# Mutations in a nanobody against a PilT protein domain protein

The target is a PilT protein domain protein from Pseudomonadota: MLIICDTHILLFWADCRERLTITAQQAVEHGLTDGKLACAAISFWEIALLFRKNRLVLPAQHTSASYMDDIVMSLELQILSITPAIAALAESGIIPHDDPGDRLIAATAIAHQAPLITADKKLHSIPGLRCIW

The starting nanobody, numbered sequentially rather than by an antibody scheme: QVQLQESGGGLVQAGGSLRLSCAASGTTFSLNPFGWYRQAPGKERELVASITSSGRASYADSVKGRFTISRDNAKNTVYLQMNSLKPEDTAVYYCAVYDMDGPSISSWKTYWGQGTQVTVSS

Computed backbone of the complex, before any changes:
């Protein structure tokens, strides 16, 4: 069973592990040991957007892509695509969240029957989605 | 309210040293990364150095080996030690915090200090 990381989980692991709860840290470490960590592909677009809007700093030796490649490598992430079924689920009304990126991430987790590691309490209340935090 | 106050700028001869300080309040200091930027007249603001919450530093090629960024969590202060200063280092230096307190990345914000002038005479 895959364990899916929300976008901010990737960033906290990379640069600020102190922001993860003990439960979230253990879930990431468990998934890494078992080769089960995954993320939704939309998370990379969200990270690139943070860099473009100057809401996250790139280390001087990195491009946006190379920074994200390092995260993928260090966590051995499986990258989960946005299929037509996932896109339809995200916009079906079942996931009542204001942010379309968060709807796509939640829909990815539901479609894969996988728990989502997320600090976003709005996602914890979505039927059919198991959240870890 | 997040507030950043830079200090330590001034006039120095080439080859000299300065230490910039950035005192932060209104943010969870130990959990946020910080950066030093500079802006010379007529140029775009550029990143000089950054430091993660865990203390990992990164530097622009133009300052590598001469500048050192550090943080003191007890004093809520970030430092930039600038050695072997050159006239091309002349700029206003700005401190920035990347405030990551919200659970949604769409709510993350960058806050800037007022800047401190560094002038390096030849």

All structures and effects described here are computed rather than measured, and real binding may differ.

Design 1. Binding is evaluated for Thr28→Asp in CDR1 with Lys109→Arg in CDR3, which together are predicted to help greatly. Neither original residue has a steady target contact. Asp28 only grazes target Arg19, and Arg109 lies near the like charge of target Arg55. Elsewhere, binder Met100 gains packing on target Asp15 and Leu56, and binder Pro103 on target His8, while binder Asp101 loses its salt bridge to Arg19. The improvement may come from this closer seating of CDR3, but neither mutation can be credited alone. This design becomes the template, the best so far and the basis for further mutation.

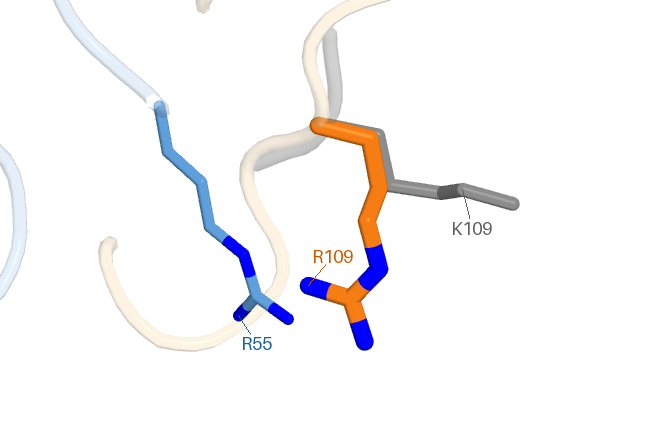
Lys109→Arg beside target Arg55, with the old side chain in gray, the new one in orange and target residues in blue. Throughout, dashed lines are the polar contacts of just the one model drawn; the text counts only contacts that most of the models share.

Design 2. The predicted effect on affinity of Ser58→Leu in CDR2 with Asp99→Glu in CDR3 is strongly detrimental. Ser58 packs on Pro59 in a target loop and hydrogen-bonds to the backbone of neighbouring Ala60. Leucine keeps the packing but has no hydroxyl, and the bond disappears. Binder position 99 makes no steady contact with either side chain, so the lost bond is the likelier cause, though it is not isolated. The template is unchanged.

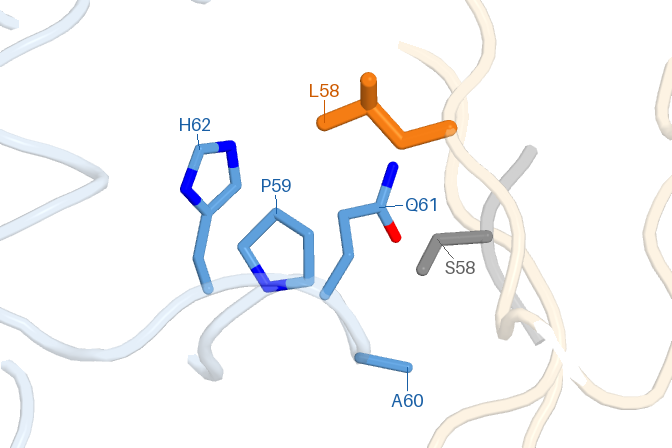
Ser58→Leu with target Pro59, Ala60, Gln61 and His62.

Design 3. Arg109→Ile and Thr110→Val in the binder's CDR3 are expected to lower affinity sharply. Ile109 removes the like-charge pairing with target Arg55 but makes no steady contact of its own. Valine resembles threonine in shape, with a methyl in place of the hydroxyl, and it trades a hydrogen bond to the backbone of target Asn54 for packing on Arg55. That exchange may be a poor one, although removing the arginine could also matter. Neither mutation is kept.

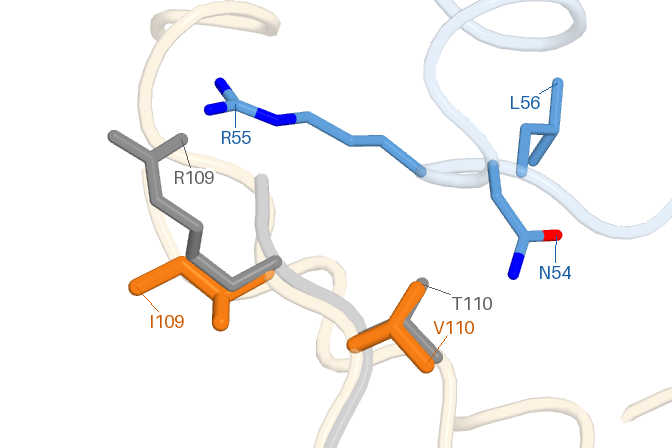
Thr110→Val and Arg109→Ile with target Asn54, Arg55 and Leu56.

Design 4. With Trp108→Phe in CDR3, the binder appears in the model to bind less tightly. Trp108 covers a largely hydrophobic patch formed by the target's helical residues His8, Leu11, Phe12 and Leu50. The smaller ring keeps Leu11 and Phe12 and picks up Leu56, but loses His8 and Leu50. This single mutation suggests that aromatic character is not enough and that the breadth of the indole is needed to span the patch. The template retains tryptophan.

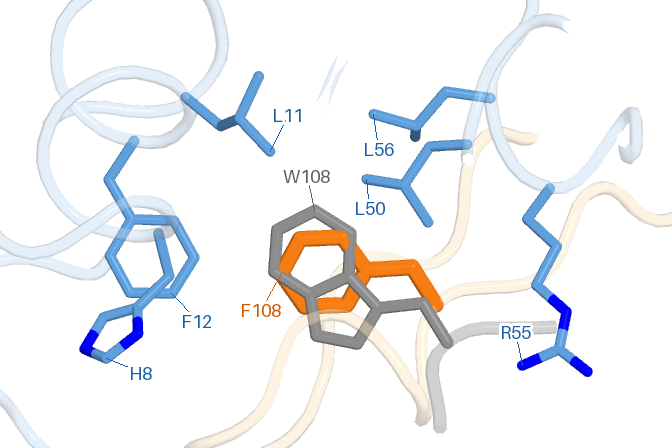
Trp108→Phe among target His8, Leu11, Phe12, Leu50, Arg55 and Leu56.

Design 5. Under the variant combining Leu31→Ser in CDR1 and Ile105→Pro in CDR3, interaction with the target is predicted to be strongly disfavoured. In the template, Leu31 packs on target Cys16 and Arg19 and bonds to Arg19 through its backbone, while Ile105 nestles against target Thr7, His8, Glu46 and Leu50. The variant cannot be placed reliably, so its contacts are unknown. Both mutations remove nonpolar surface, and proline also restricts the backbone; either could be responsible. The template stands.

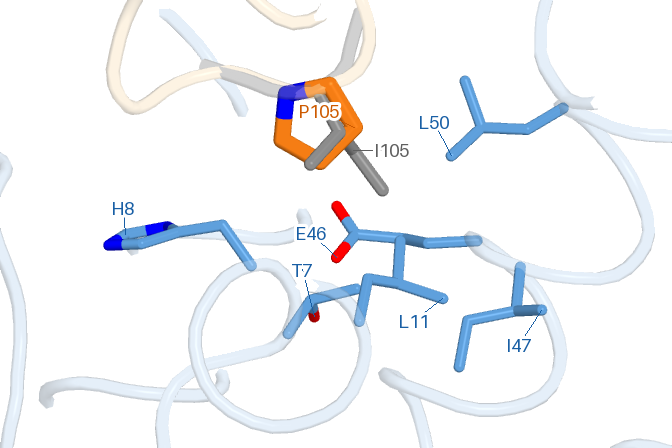
Ile105→Pro with target Thr7, His8, Leu11, Glu46, Ile47 and Leu50.

Design 6. With Asp101→Gln and Arg109→Glu, both in CDR3, computed binding comes out much weaker than for the template. Gln101 brushes target Arg19 as lightly as the aspartate does, but without a complementary charge. Glu109 turns the like-charge pairing with target Arg55 into a salt bridge, which would ordinarily look attractive. However, binder Leu31, Ser50 and Ser58 each lose a packing contact, while others form elsewhere. The new salt bridge apparently fails to offset the other changes, and the pair is discarded.

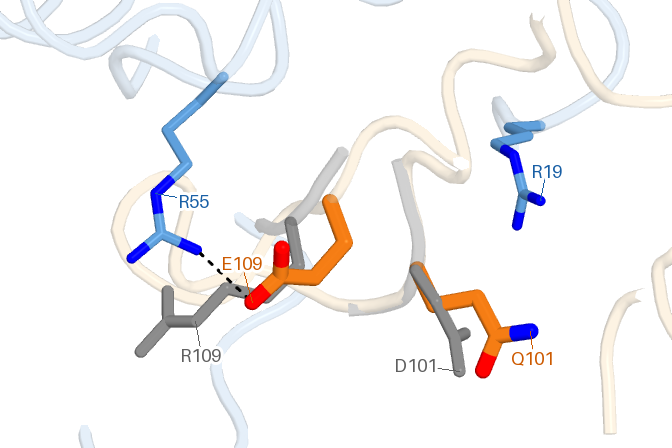
Arg109→Glu and Asp101→Gln with target Arg55 and Arg19.

Design 7. Binding is evaluated for Ser58→Phe in CDR2, which is predicted to hurt it severely. Serine's packing on target Pro59 and its hydrogen bond to the Ala60 backbone give way to glancing contact with both. Binder Leu47 and Ser50 also lose their packing on target Val57, and a restored salt bridge between binder Asp101 and target Arg19 does not compensate. Together with the leucine in design 2, this suggests that the site suits a small hydrogen-bonding residue. Ser58 stays.

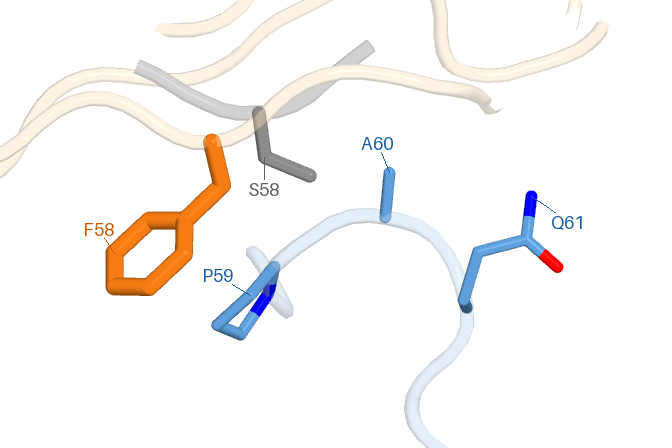
Ser58→Phe beside target Pro59, Ala60 and Gln61.

Design 8. For Asp101→Leu in CDR3, the expected effect on affinity is highly detrimental. The variant has no dependable bound position, although Asp101 only skims target Arg19 in the template. So light a contact does not explain the result. The aspartate may provide longer-range attraction to the arginine or support the shape of CDR3, and either role would also fit the glutamine variant in design 6. The template keeps Asp101.

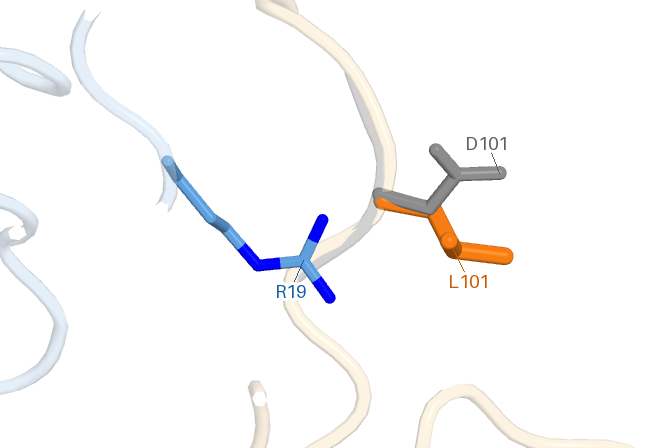
Asp101→Leu near target Arg19.

Design 9. Tyr98→Trp and Asp99→Gln in the binder's CDR3 are expected to reduce affinity substantially. Tyr98 lies along the target loop from Asn54 to Val57. Tryptophan, although larger, packs only on Leu56 and Val57, and binder position 99 still has no steady contact. Nearby packing is redistributed, with binder Tyr37 reaching Val57 as binder Ser50 leaves it. The indole may fit this loop poorly, but an indirect effect of replacing Asp99 is also possible. Neither is carried forward.

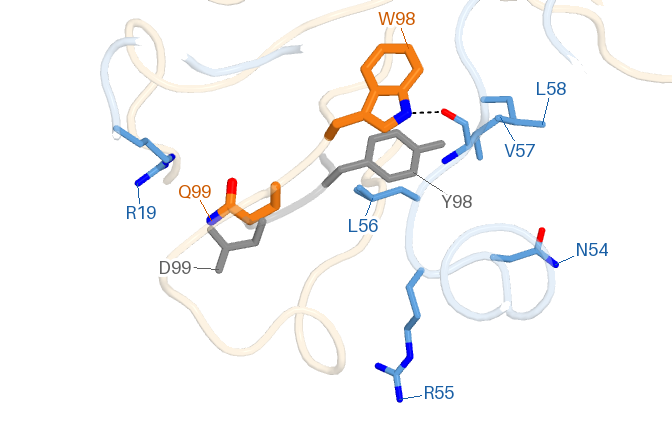
Tyr98→Trp and Asp99→Gln with target Arg19 and the stretch from Asn54 to Leu58.

Design 10. With Pro103→Asp and Trp108→Gln in CDR3, the modelled binder appears to bind far less tightly. Pro103 packs on target His8, Ala119 and Asp120 and makes a backbone hydrogen bond to His8, while Trp108 covers the hydrophobic patch. No convincing complex emerges for the variant. An aspartate would bring negative charge close to Asp120, and glutamine cannot replace the indole's broad nonpolar face, so both mutations are plausible causes. The template is unchanged.

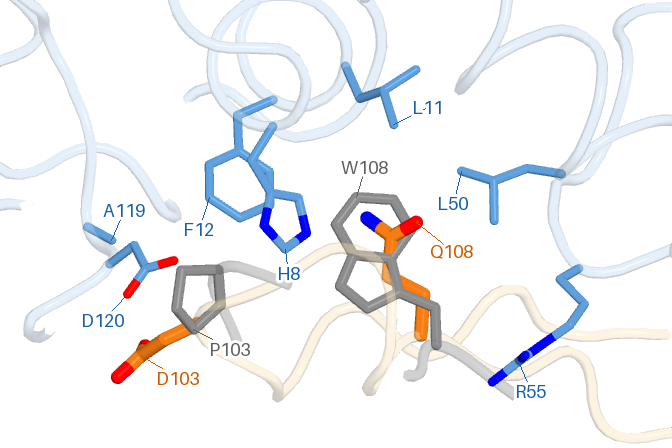
Trp108→Gln and Pro103→Asp with target His8, Leu11, Phe12, Leu50, Arg55, Ala119 and Asp120.

Design 11. Under the variant carrying Asn32→Glu in CDR1 and Pro103→Gln in CDR3, the predicted interaction is heavily disfavoured. Asn32 hydrogen-bonds to target Arg19 in the template. Glutamate could in principle pair with that arginine, but the variant's position on the target is too uncertain to tell. As in design 10, removing Pro103 may cost both its packing and its stiffening of the loop, though neither design tests it alone. Both mutations are dropped.

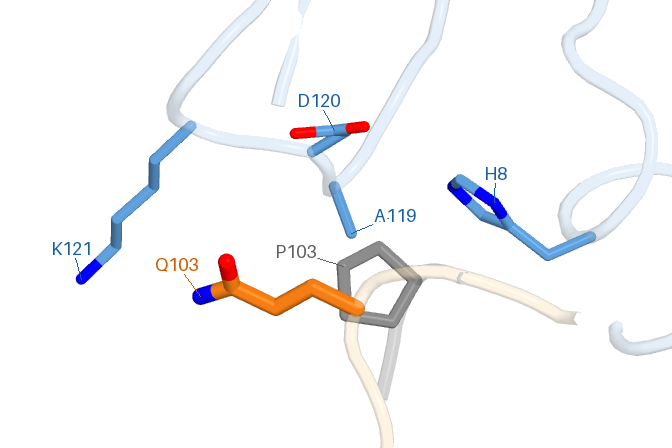
Pro103→Gln with target His8, Ala119, Asp120 and Lys121.

Design 12. With Met100→Gln in CDR3, predicted binding comes out about equal to that of the template. Met100 packs on target Leu11, Phe12, Asp15, Arg19 and Leu56. Glutamine, similar in length but polar, gives up this packing and keeps only the backbone hydrogen bond to Arg19. A few contacts elsewhere also lapse, including the bond from the backbone of binder Ser106 to target Arg55. The contacts do not explain this tolerance; methionine's packing may contribute less than its extent suggests. With no clear gain, Met100 remains.

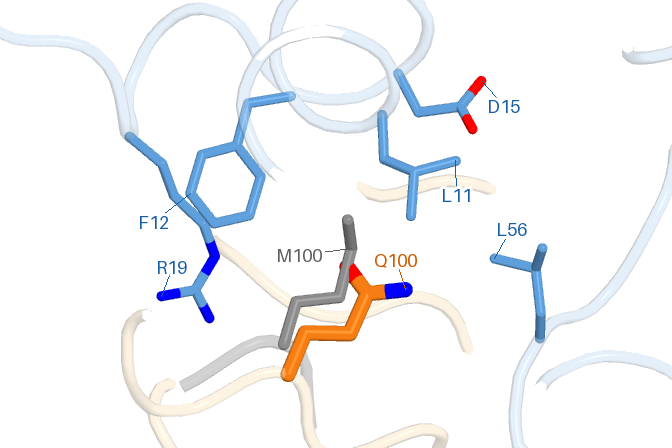
Met100→Gln with target Leu11, Phe12, Asp15, Arg19 and Leu56.

Design 13. Binding is evaluated for Tyr98→Ile with Ser106→Trp, both in CDR3, which are predicted to hurt it considerably. Ile98 retains only Leu56 from the target loop that tyrosine covers. Trp106 keeps serine's backbone bond to target Arg55, adds packing on target Glu46, Leu49 and Leu50, and hydrogen-bonds to the target's Asp99. These additions bring no net benefit. Isoleucine may leave the loop poorly engaged, or the bulky tryptophan may shift the binder, and the two effects cannot be separated. The template stands.

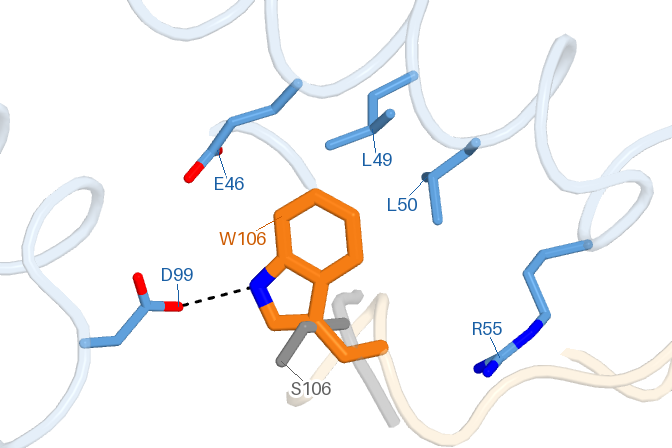
Ser106→Trp with target Glu46, Leu49, Leu50, Arg55 and Asp99.

Design 14. The computed effect on affinity of Ser53→Arg in CDR2 is severely detrimental. Ser53 sits close against the target, hydrogen-bonding to the backbone of Asp15 and packing on Cys16. With arginine, the model finds no reliable way to seat the binder. A long, positively charged side chain probably lacks room here, and it would also lie near target Arg17 and Arg19. Serine is retained.

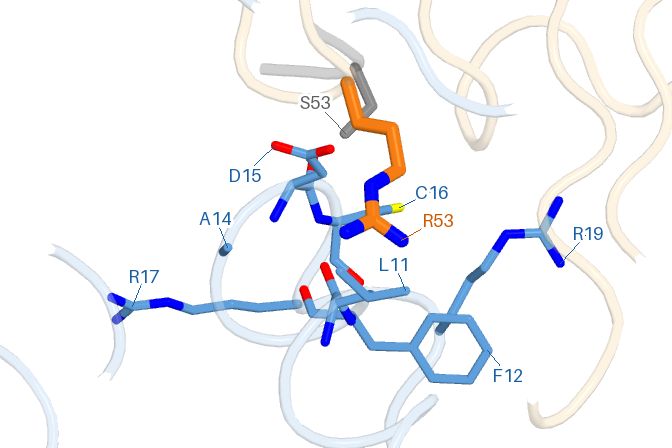
Ser53→Arg, laid onto the template's pose, with target Leu11, Phe12, Ala14, Asp15, Cys16, Arg17 and Arg19.

Design 15. Met100→Trp and Asp101→Trp in the binder's CDR3 are expected to lower affinity drastically. No trustworthy arrangement is found to replace Met100's packing and backbone bond or Asp101's light contact with target Arg19. Two adjacent indoles may crowd the space that methionine or glutamine can occupy. However, design 8 shows that replacing Asp101 alone can be enough to unsettle the modelled complex, so Trp100 cannot be singled out. The pair is not adopted.

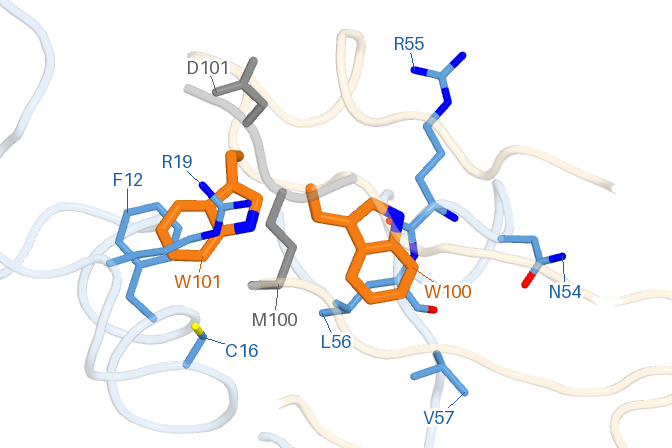
Met100→Trp and Asp101→Trp, laid onto the template's pose, with target Phe12, Cys16, Arg19 and Asn54 to Val57.

Design 16. With Tyr98→Ser in CDR3, the binder appears in the prediction to bind more tightly. Serine gives up tyrosine's packing on target Asn54, Arg55 and Val57, keeps Leu56, and forms a hydrogen bond to the Val57 backbone. Binder Leu47, in the framework, gains packing on target Pro59, while binder Leu31 and Ser50 each lose a contact. A short hydroxyl side chain seems to reach the loop's backbone in a way that tyrosine, tryptophan and isoleucine do not. This design becomes the new template.

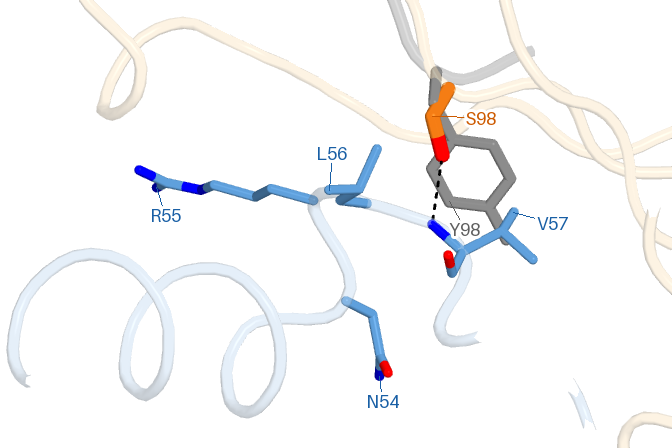
Tyr98→Ser beside target Asn54, Arg55, Leu56 and Val57.

Design 17. Under the variant with Pro33→Gly in CDR1 and Ser106→Asn in CDR3, interaction is expected to be strongly disfavoured relative to the new template. Glycine loses proline's packing on target Asp15 and probably loosens CDR1. Asn106 keeps the backbone bond to target Arg55 and adds a hydrogen bond to the target's Asp99, but binder Ile105 loses contact with target Leu11. As in design 13, reaching Asp99 does not rescue the pair, and the responsibility cannot be divided. Neither mutation is kept.

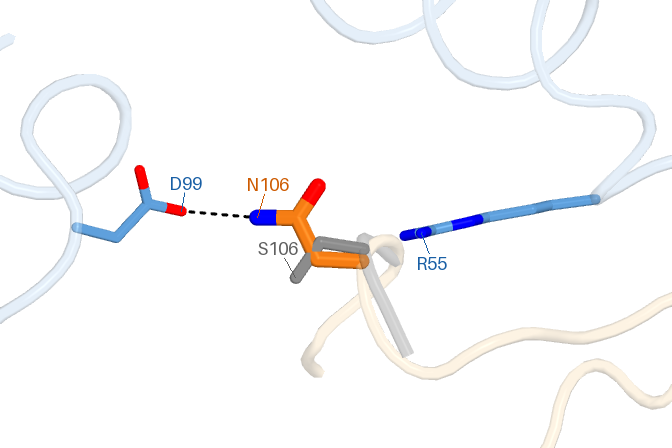
Ser106→Asn with target Arg55 and Asp99.

The best design overall is design 16, which carries Thr28→Asp, Tyr98→Ser and Lys109→Arg. Its interface is modelled with confidence, and it is predicted to bind far better than the starting nanobody.

Its sequence is: QVQLQESGGGLVQAGGSLRLSCAASGTDFSLNPFGWYRQAPGKERELVASITSSGRASYADSVKGRFTISRDNAKNTVYLQMNSLKPEDTAVYYCAVSDMDGPSISSWRTYWGQGTQVTVSS

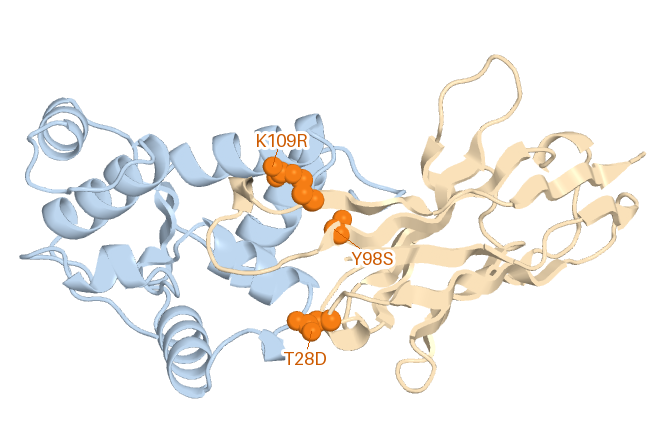
The whole final complex, with the target in pale blue, the binder in pale orange and the side chains that differ from the start as orange spheres.

Against this target, the predictions favour a CDR3 that covers the helical surface around His8, Leu11, Phe12 and Leu50 with nonpolar side chains. Binder position 108 does best with the full breadth of tryptophan. Ile105 and Pro103 also appear to carry this part of the interface, although they are tested only in paired mutations. Position 100 accepts either methionine or glutamine, both of which keep the backbone bond to target Arg19.

Where the target offers its backbone, the predictions favour small hydroxyl side chains on the binder: Ser53 at Asp15, Ser58 at Ala60, Ser98 at Val57 and, less certainly, Thr110 at Asn54. They also favour keeping binder Asp101 near target Arg19, and Asp28 together with Arg109, even though their direct contacts explain little. Bulky residues at binder positions 53 and 58, a smaller ring at 108 and loss of the aspartate at 101 are best avoided. An added salt bridge or extra packing does not by itself signal stronger predicted binding, particularly when existing contacts are given up in exchange.